Target, a bacterial formyl transferase: MTDWQQPSDGRLNVFVHELDKADETPIIKATAEVLDRHGCVVVDDESAADVAVAPLLTRKLPSQRLYAPALGTLIFHPSLLPRHRGPDAIRWAYRLKEPYTGATWFWADEKFDAGDICEMEVLDIRDGERPREFYERAVLPSAIRMLGWILTDLANGVVRRRPQNEEAATYESAIPRST

Starting minibinder: MNISIRLSDYAKDDDLFKIVQKAIEEFIELVKGNKDEEKDFEILKKFLEEFAEENGLSEEQKEVLKEILENFV

Predicted starting complex, target first:
Amino acid sequence: MTDWQQPSDGRLNVFVHELDKADETPIIKATAEVLDRHGCVVVDDESAADVAVAPLLTRKLPSQRLYAPALGTLIFHPSLLPRHRGPDAIRWAYRLKEPYTGATWFWADEKFDAGDICEMEVLDIRDGERPREFYERAVLPSAIRMLGWILTDLANGVVRRRPQNEEAATYESAIPRST
Amino acid sequence: MNISIRLSDYAKDDDLFKIVQKAIEEFIELVKGNKDEEKDFEILKKFLEEFAEENGLSEEQKEVLKEILENFV
């Protein structure tokens, strides 16, 4: 149980992982924009943050960084966790011909893609839609929509944490790009 | 045809959320391959009946699951 208290001025302090890559990374740029719309204060120190967000994390974080923010660290994953833990989750949904998939914001812990769910959304893949088109139409907007819901909840003192169903977990290795 | 379902809207407690997750995961496995709205609708109806019986769902739990899965068709 967290000892965190919502800010008295209603303004969350948020650390954004890899924010320096926003100009070339649409989901990171869009994350910064939704934080601004919600009146959040973007901080440069995880220890000063109420929460950290990692919309597109490119490297494993040490445990002490994961837990430095008061509530912990939210990571975005483009699947219905625990389905498709690991890399290339969108491409695996396509390879397996899944007409429905989804997107998840989850609380990081020591395990990969296995922490408690904060928000989750089911998304459809349209006939003939390429993976990049699906990402731009559905996945990216879902990430931002859900983050908006999360920020509203946190401003009202609501923290959602639900364990993943380990029996349903799947993991697939990265898909080679040249083959 | 743009389906977007916020799962936290339907999960009032952790047990219900687990049931909902399990049902969605099993339904996706059942329909993967080729999407066919008419076939998916018939598959949905049969799946809901069988899943509810196999998992001993209350009528309230069955109604929640019905509302969620009907968004898939």

All structures and binding outcomes here are computer predictions, not measurements.

## Round 1: F17P/Q21W

In the starting design, the first reference, binder F17 rested against target R162, while binder Q21 grazed target L81, P82 and nearby residues. The F17P/Q21W variant's predicted hold on the target was far looser. No reliable pose emerged, and both edits were dropped. Proline may have disrupted the binder's first helix, or tryptophan may have been too bulky.

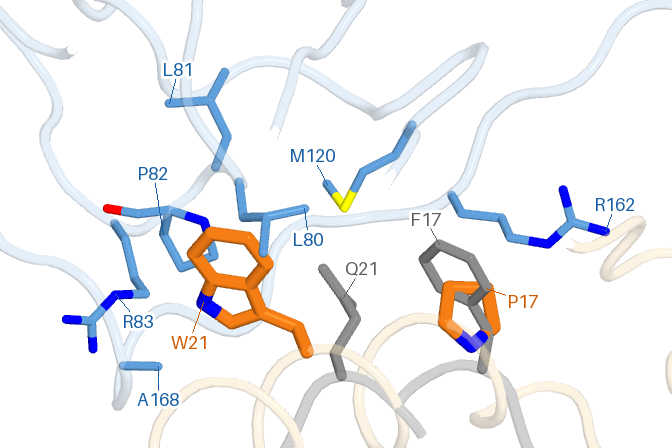
F17P/Q21W overlaid on the reference pose near target L81, P82 and R162, with old side chains gray, new ones orange and target residues blue. Each close-up shows one of several predicted models, with close polar atoms joined by dashes; the text goes by what most predictions agree on, which may be fewer bonds.

## Round 2: Q21R

Q21R replaced the binder glutamine that lay lightly against target L81, P82, I117, M120, P163 and N165. It likely made a looser binder than the reference and was discarded. The arginine hydrogen-bonded to the backbone of target L81 and leaned on target M120, while binder S4 lost its hydrogen bond to target E121. A long, charged side chain may have suited this site less well than an amide.

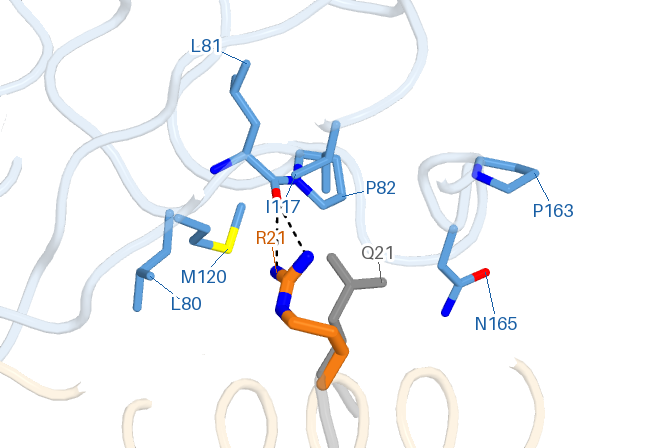
Q21R among target L81, P82, M120, P163 and N165.

## Round 3: R6D

R6D reversed the charge of a binder strand residue that formed salt bridges with target E119 and D153 and lay against target W149. Predicted affinity fell far below that of the reference, so R6 stayed. The variant could not be placed with confidence. Aspartate was probably repelled by the two target acids and too short to cover the tryptophan.

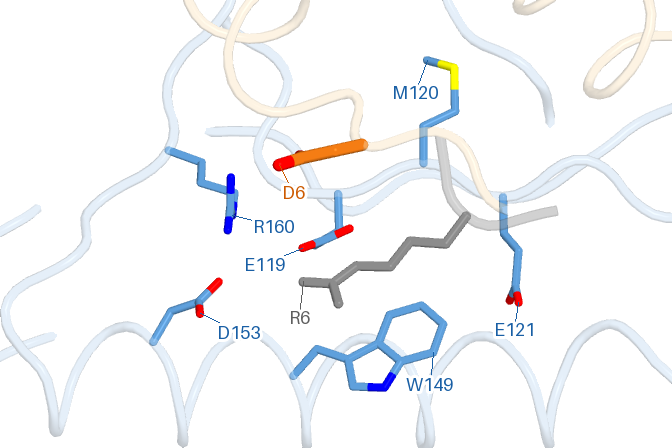
R6D overlaid on the reference pose beside target E119, W149 and D153.

## Round 4: R6V/F17M

R6V/F17M removed the same bridging arginine along with the binder ring that touched target R162. The pair was computed to be far worse than the reference and was rejected. There was no dependable pose to inspect. Losing the salt bridges was a plausible cause, although F17M could have contributed.

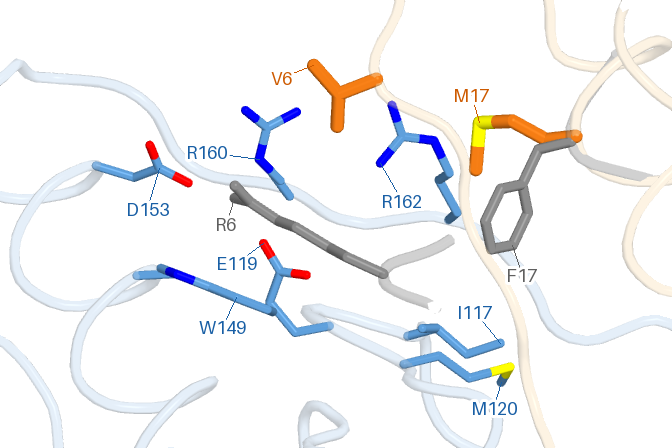
R6V/F17M overlaid on the reference pose near target E119, W149, D153 and R162.

## Round 5: R6I/G33W

R6I/G33W changed binder R6 again, together with a loop glycine whose backbone hydrogen-bonded to that of target K97. The resulting binder was predicted to grip far less firmly, and the reference stood. Its placement was uncertain. Isoleucine could not pair with the target's acids, and replacing the flexible glycine may also have strained the loop.

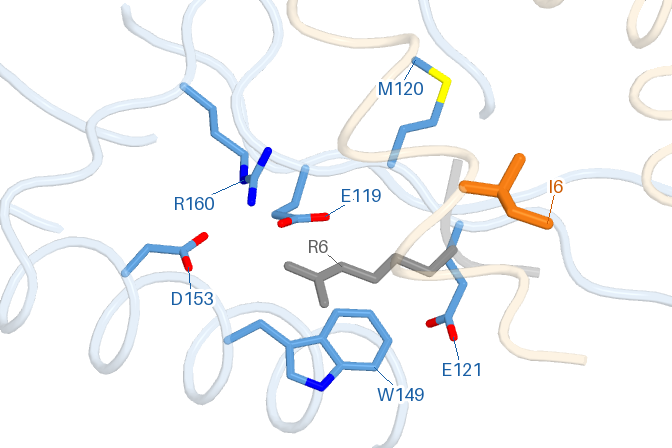
R6I overlaid on the reference pose beside target E119, W149 and D153.

## Round 6: F17Q/E25W

F17Q/E25W altered two residues of the binder's first helix, one touching target R162 and the other target R83 and A168. Judged against the reference, the modelled hold was looser, and neither edit was kept. The glutamine still met R162, and the tryptophan spread across target L80 through R83, N165 and A168. However, binder I3 lost contact with target Y100, and binder A11 its hydrogen bond to R162, suggesting a poorer fit elsewhere.

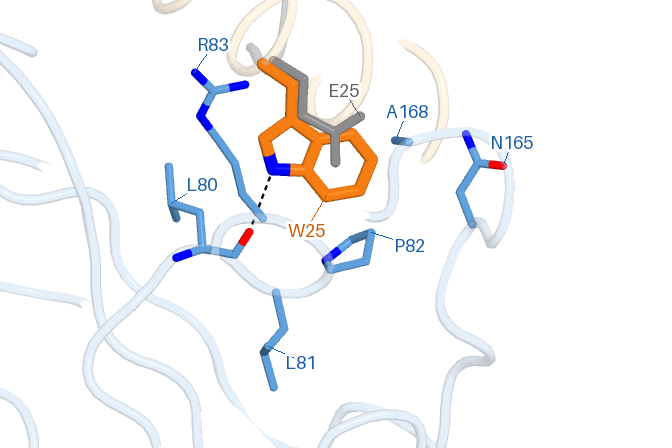
E25W with target L80, L81, P82, R83, N165 and A168.

## Round 7: E25Q

E25Q exchanged the binder acid lying against target R83 and A168 for an amide of similar size. It was predicted to make a far tighter binder, which became the reference. The glutamine hydrogen-bonded to R83 and the A168 backbone. Binder D14 and K18 also gained contact with target P163, and K18 with target N165. A neutral group able to both donate and accept hydrogen bonds apparently helped seat the helix.

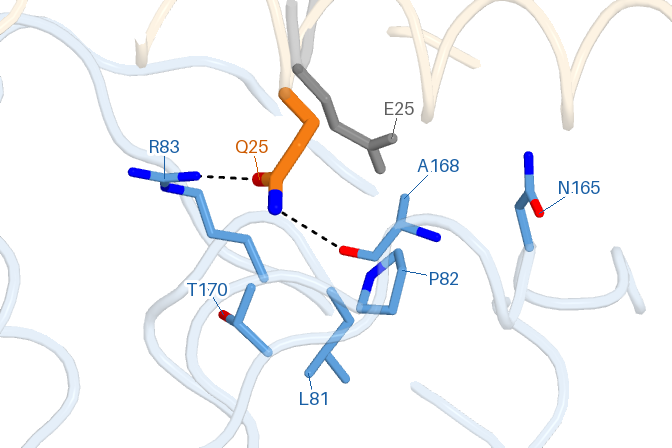
E25Q near target P82, R83, N165 and A168.

## Round 8: S8N/V31I

S8N/V31I enlarged binder S8, a loop residue hydrogen-bonded to target E119, and binder V31, a helix residue against target P99 and Y100. Predicted affinity was higher than that of the reference, and both edits were carried forward. The asparagine kept the E119 bond and added bonds to target R162 and the C118 backbone, while the isoleucine retained valine's partners. The wider polar network may have outweighed losses such as the salt bridge from binder R6 to target D153, but neither edit was tested alone.

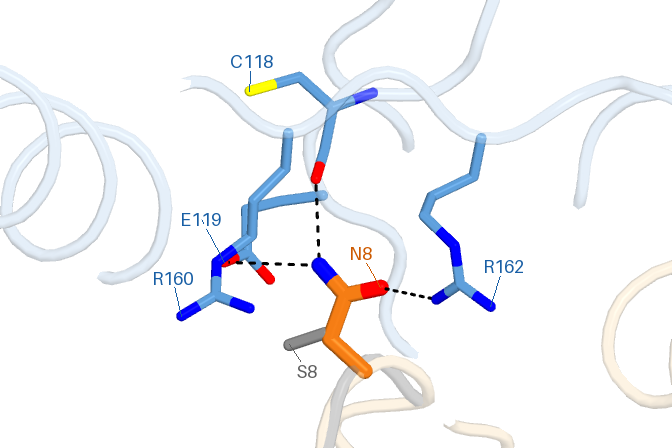
S8N with target C118, E119, R160 and R162.

## Round 9: I5V/F17Q

I5V/F17Q shortened the binder strand residue paired with target V122 and replaced the ring now touching target I117 and R162. Against the reference, the prediction was far worse, and the pair was dropped. No trustworthy pose was found. Reduced hydrophobic packing at either site could have been responsible.

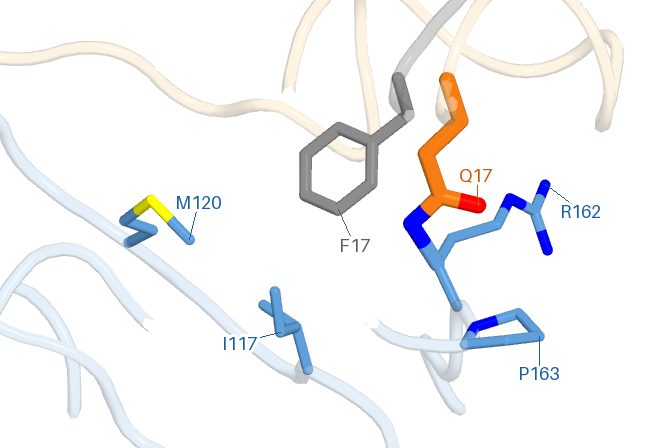
F17Q near target I117, M120, R162 and P163.

## Round 10: N2D/I31M

N2D/I31M changed binder N2, a loop residue hydrogen-bonded to target R137, and binder I31, which sat against target P99 and Y100. The variant was expected to grip about as firmly as the reference and was not adopted. The aspartate formed salt bridges with target R126 and R137 but lay near target D124, and the methionine no longer met Y100. Charge repulsion and lost packing may have offset the new attractions.

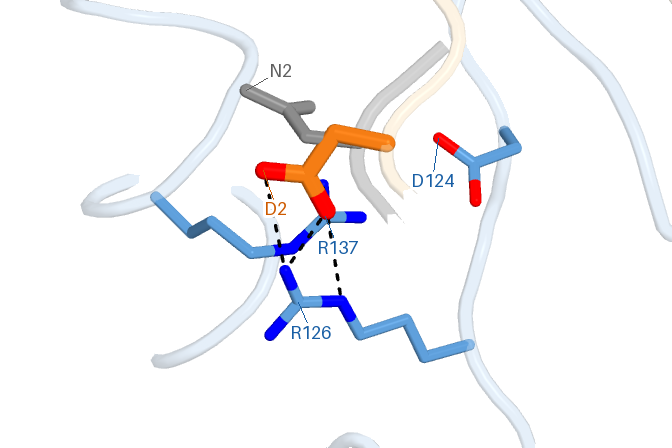
N2D with target D124, R126 and R137.

## Round 11: N71R/F72E

N71R/F72E put charges into the binder's third helix, where N71 brushed target Y100 and F72 nestled against target Y100 and V122. The predicted hold was far looser than that of the reference, which was retained. Neither new residue kept a stable target contact, and binder I3 lost its backbone pairing with target D124. Glutamate was probably a poor match for this hydrophobic patch, though its effect was not isolated.

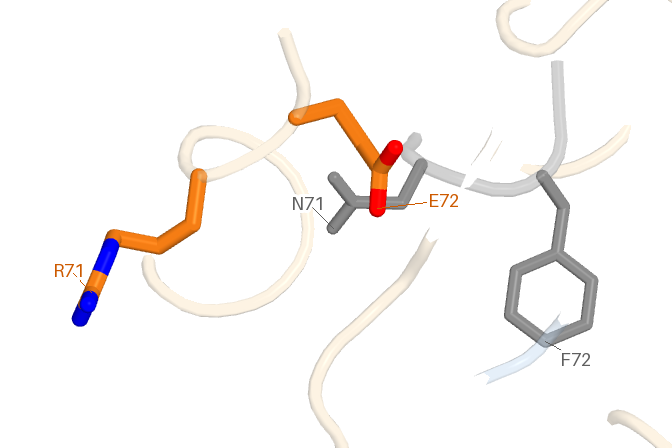
N71R/F72E with the old binder overlaid on the new pose and no target residue near enough to draw.

## Round 12: F17Y/I28V

F17Y/I28V added a hydroxyl to the binder ring beside target I117 and R162 and trimmed a helix residue touching target E98. The binder was predicted to be neither appreciably tighter nor looser, so the reference remained. The tyrosine additionally reached target M120, and the valine contacted target R83, E98 and Y100. Both conservative changes probably preserved the overall fit.

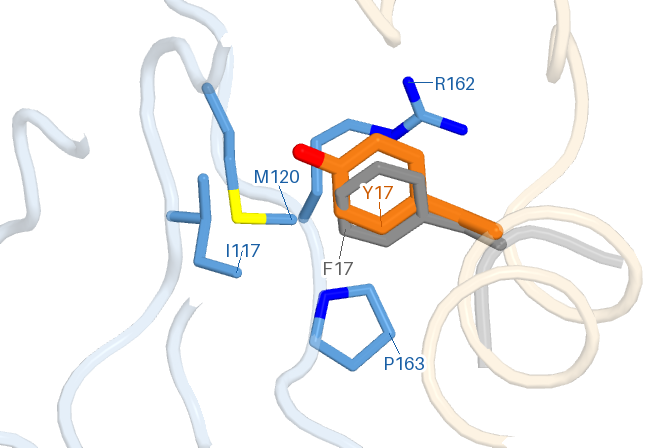
F17Y among target I117, M120, R162 and P163.

## Round 13: Q25S/F72M

Q25S/F72M replaced binder Q25, hydrogen-bonded to target R83 and A168, and binder F72, which lay against target Y100 and V122. Computed affinity was higher, and this variant became the reference. The serine gave up A168 but bonded to R83 through both side chain and backbone, while the methionine preserved phenylalanine's contacts. Binder I24 also reached target L80, and binder K35 bonded to the backbone of target I125. A smaller neutral polar residue may have let the helix settle closer, but the gain could not be assigned to either edit.

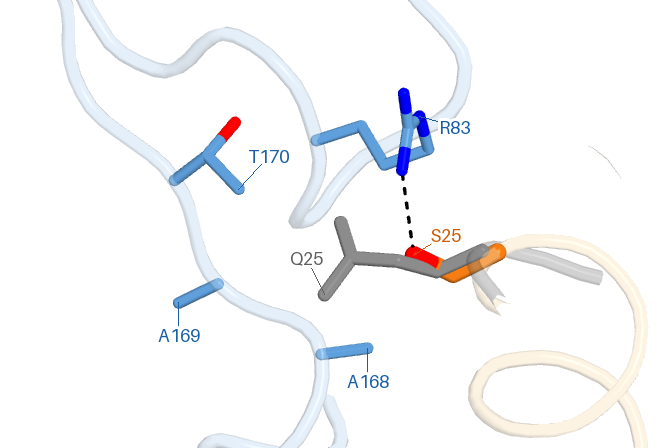
Q25S near target R83, A168, A169 and T170.

## Round 14: A11S

A11S added a hydroxyl to a binder loop residue whose backbone hydrogen-bonded to target R162. The prediction was roughly equivalent to that for the reference, and alanine was kept. The bond persisted, presumably because it did not depend on the side chain.

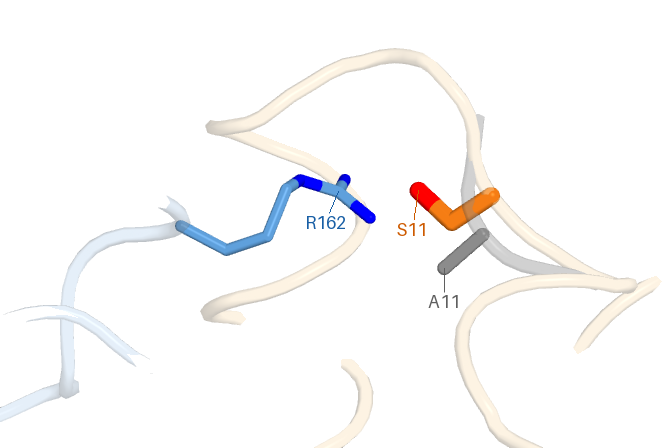
A11S beside target R162.

## Round 15: V64I

V64I enlarged a residue of the binder's third helix that made no lasting contact with the target. The modelled grip was about as firm as that of the reference, and the edit was set aside. The isoleucine also stayed off the interface, which likely explained the result.

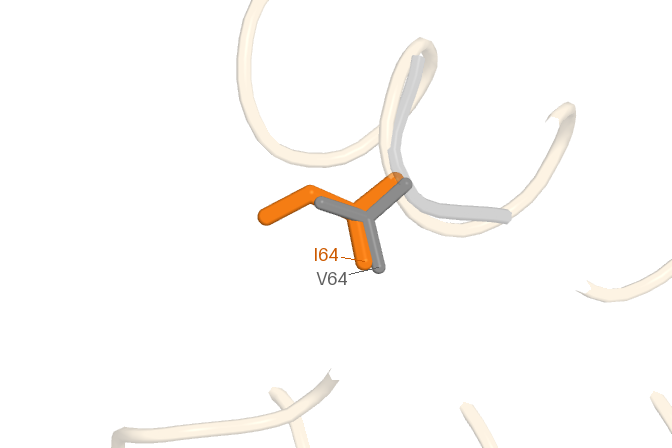
V64I, with no target residue close enough to draw.

## Round 16: Q21G/I28R

Q21G/I28R affected binder Q21, by now hydrogen-bonded to the backbones of target P163 and N165, and binder I28, lodged against target R83, E98 and Y100. Relative to the reference, the predicted hold was far looser, and both edits were rejected. The pose could not be resolved. Glycine may have cost the side-chain bonds and weakened the helix, while arginine may have been crowded or repelled by target R83.

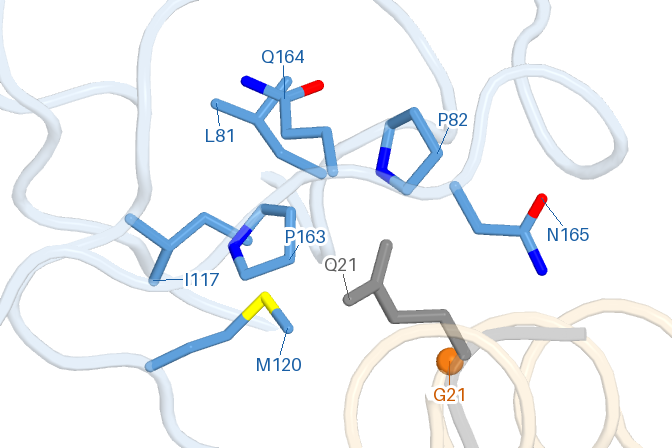
Q21G overlaid on the reference pose near target P82, P163, Q164 and N165.

## Round 17: K32R

K32R kept the positive charge of a binder loop residue resting on target E98. It likely left the binder about as tight as the reference and was not carried forward. The arginine formed a salt bridge with E98 and touched target L96 and K97, but also approached target R83, whose like charge may have cancelled the benefit.

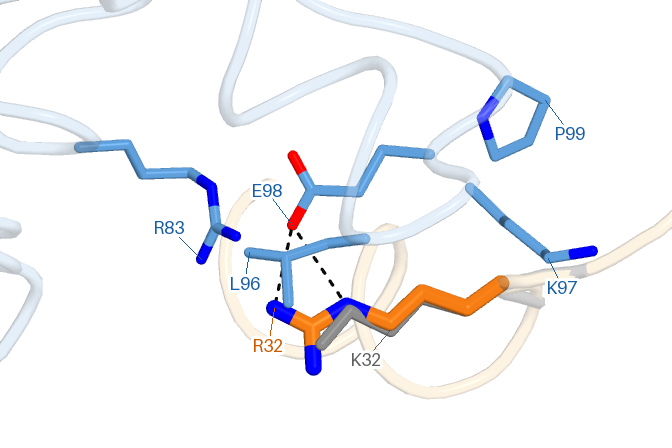
K32R among target R83, L96, K97, E98 and P99.

## Final design and target preferences

The best design came from round 13. It carried S8N/E25S/V31I/F72M relative to the start and was predicted to bind far better, with a confidently modelled interface.

Final sequence: MNISIRLNDYAKDDDLFKIVQKAISEFIELIKGNKDEEKDFEILKKFLEEFAEENGLSEEQKEVLKEILENMV

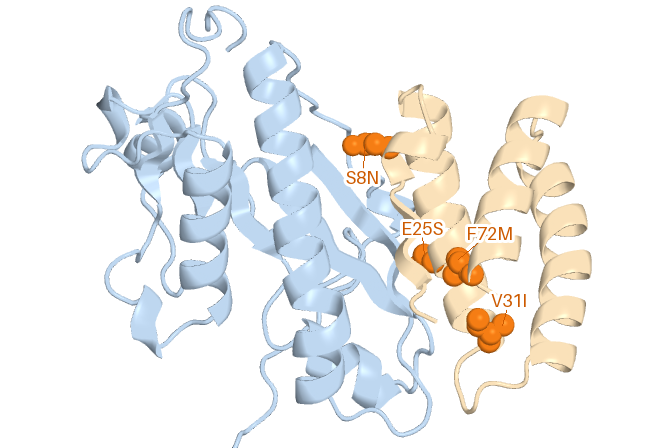
The final complex, with the target pale blue, the binder pale orange and side chains that differ from the start as orange spheres.

The predictions favored a binder whose I3, I5 and L7 paired backbone to backbone with target D124, V122 and M120. Within that segment, they favored arginine at binder position 6, facing target E119 and W149. Asparagine at binder position 8, adopted together with isoleucine at 31, extended the hydrogen bonding to target C118 and R162.

Along the binder's first helix, the favored side chains were an aromatic ring at 17 against target I117 and R162, glutamine at 21 bonding to the target backbone, and a neutral polar residue such as glutamine or serine at 25 beside target R83. Hydrophobic residues at binder positions 28, 31 and 72 covered the patch around target Y100.

The predictions argued against replacing binder R6 or Q21. Less certainly, because the edits came in pairs, they also disfavored a shorter side chain at binder position 5, a nonaromatic one at 17, tryptophan at 25 or 33, and charge at 28 or 72. Variants that added salt bridges next to like charges, at binder positions 2 and 32, brought no clear predicted gain.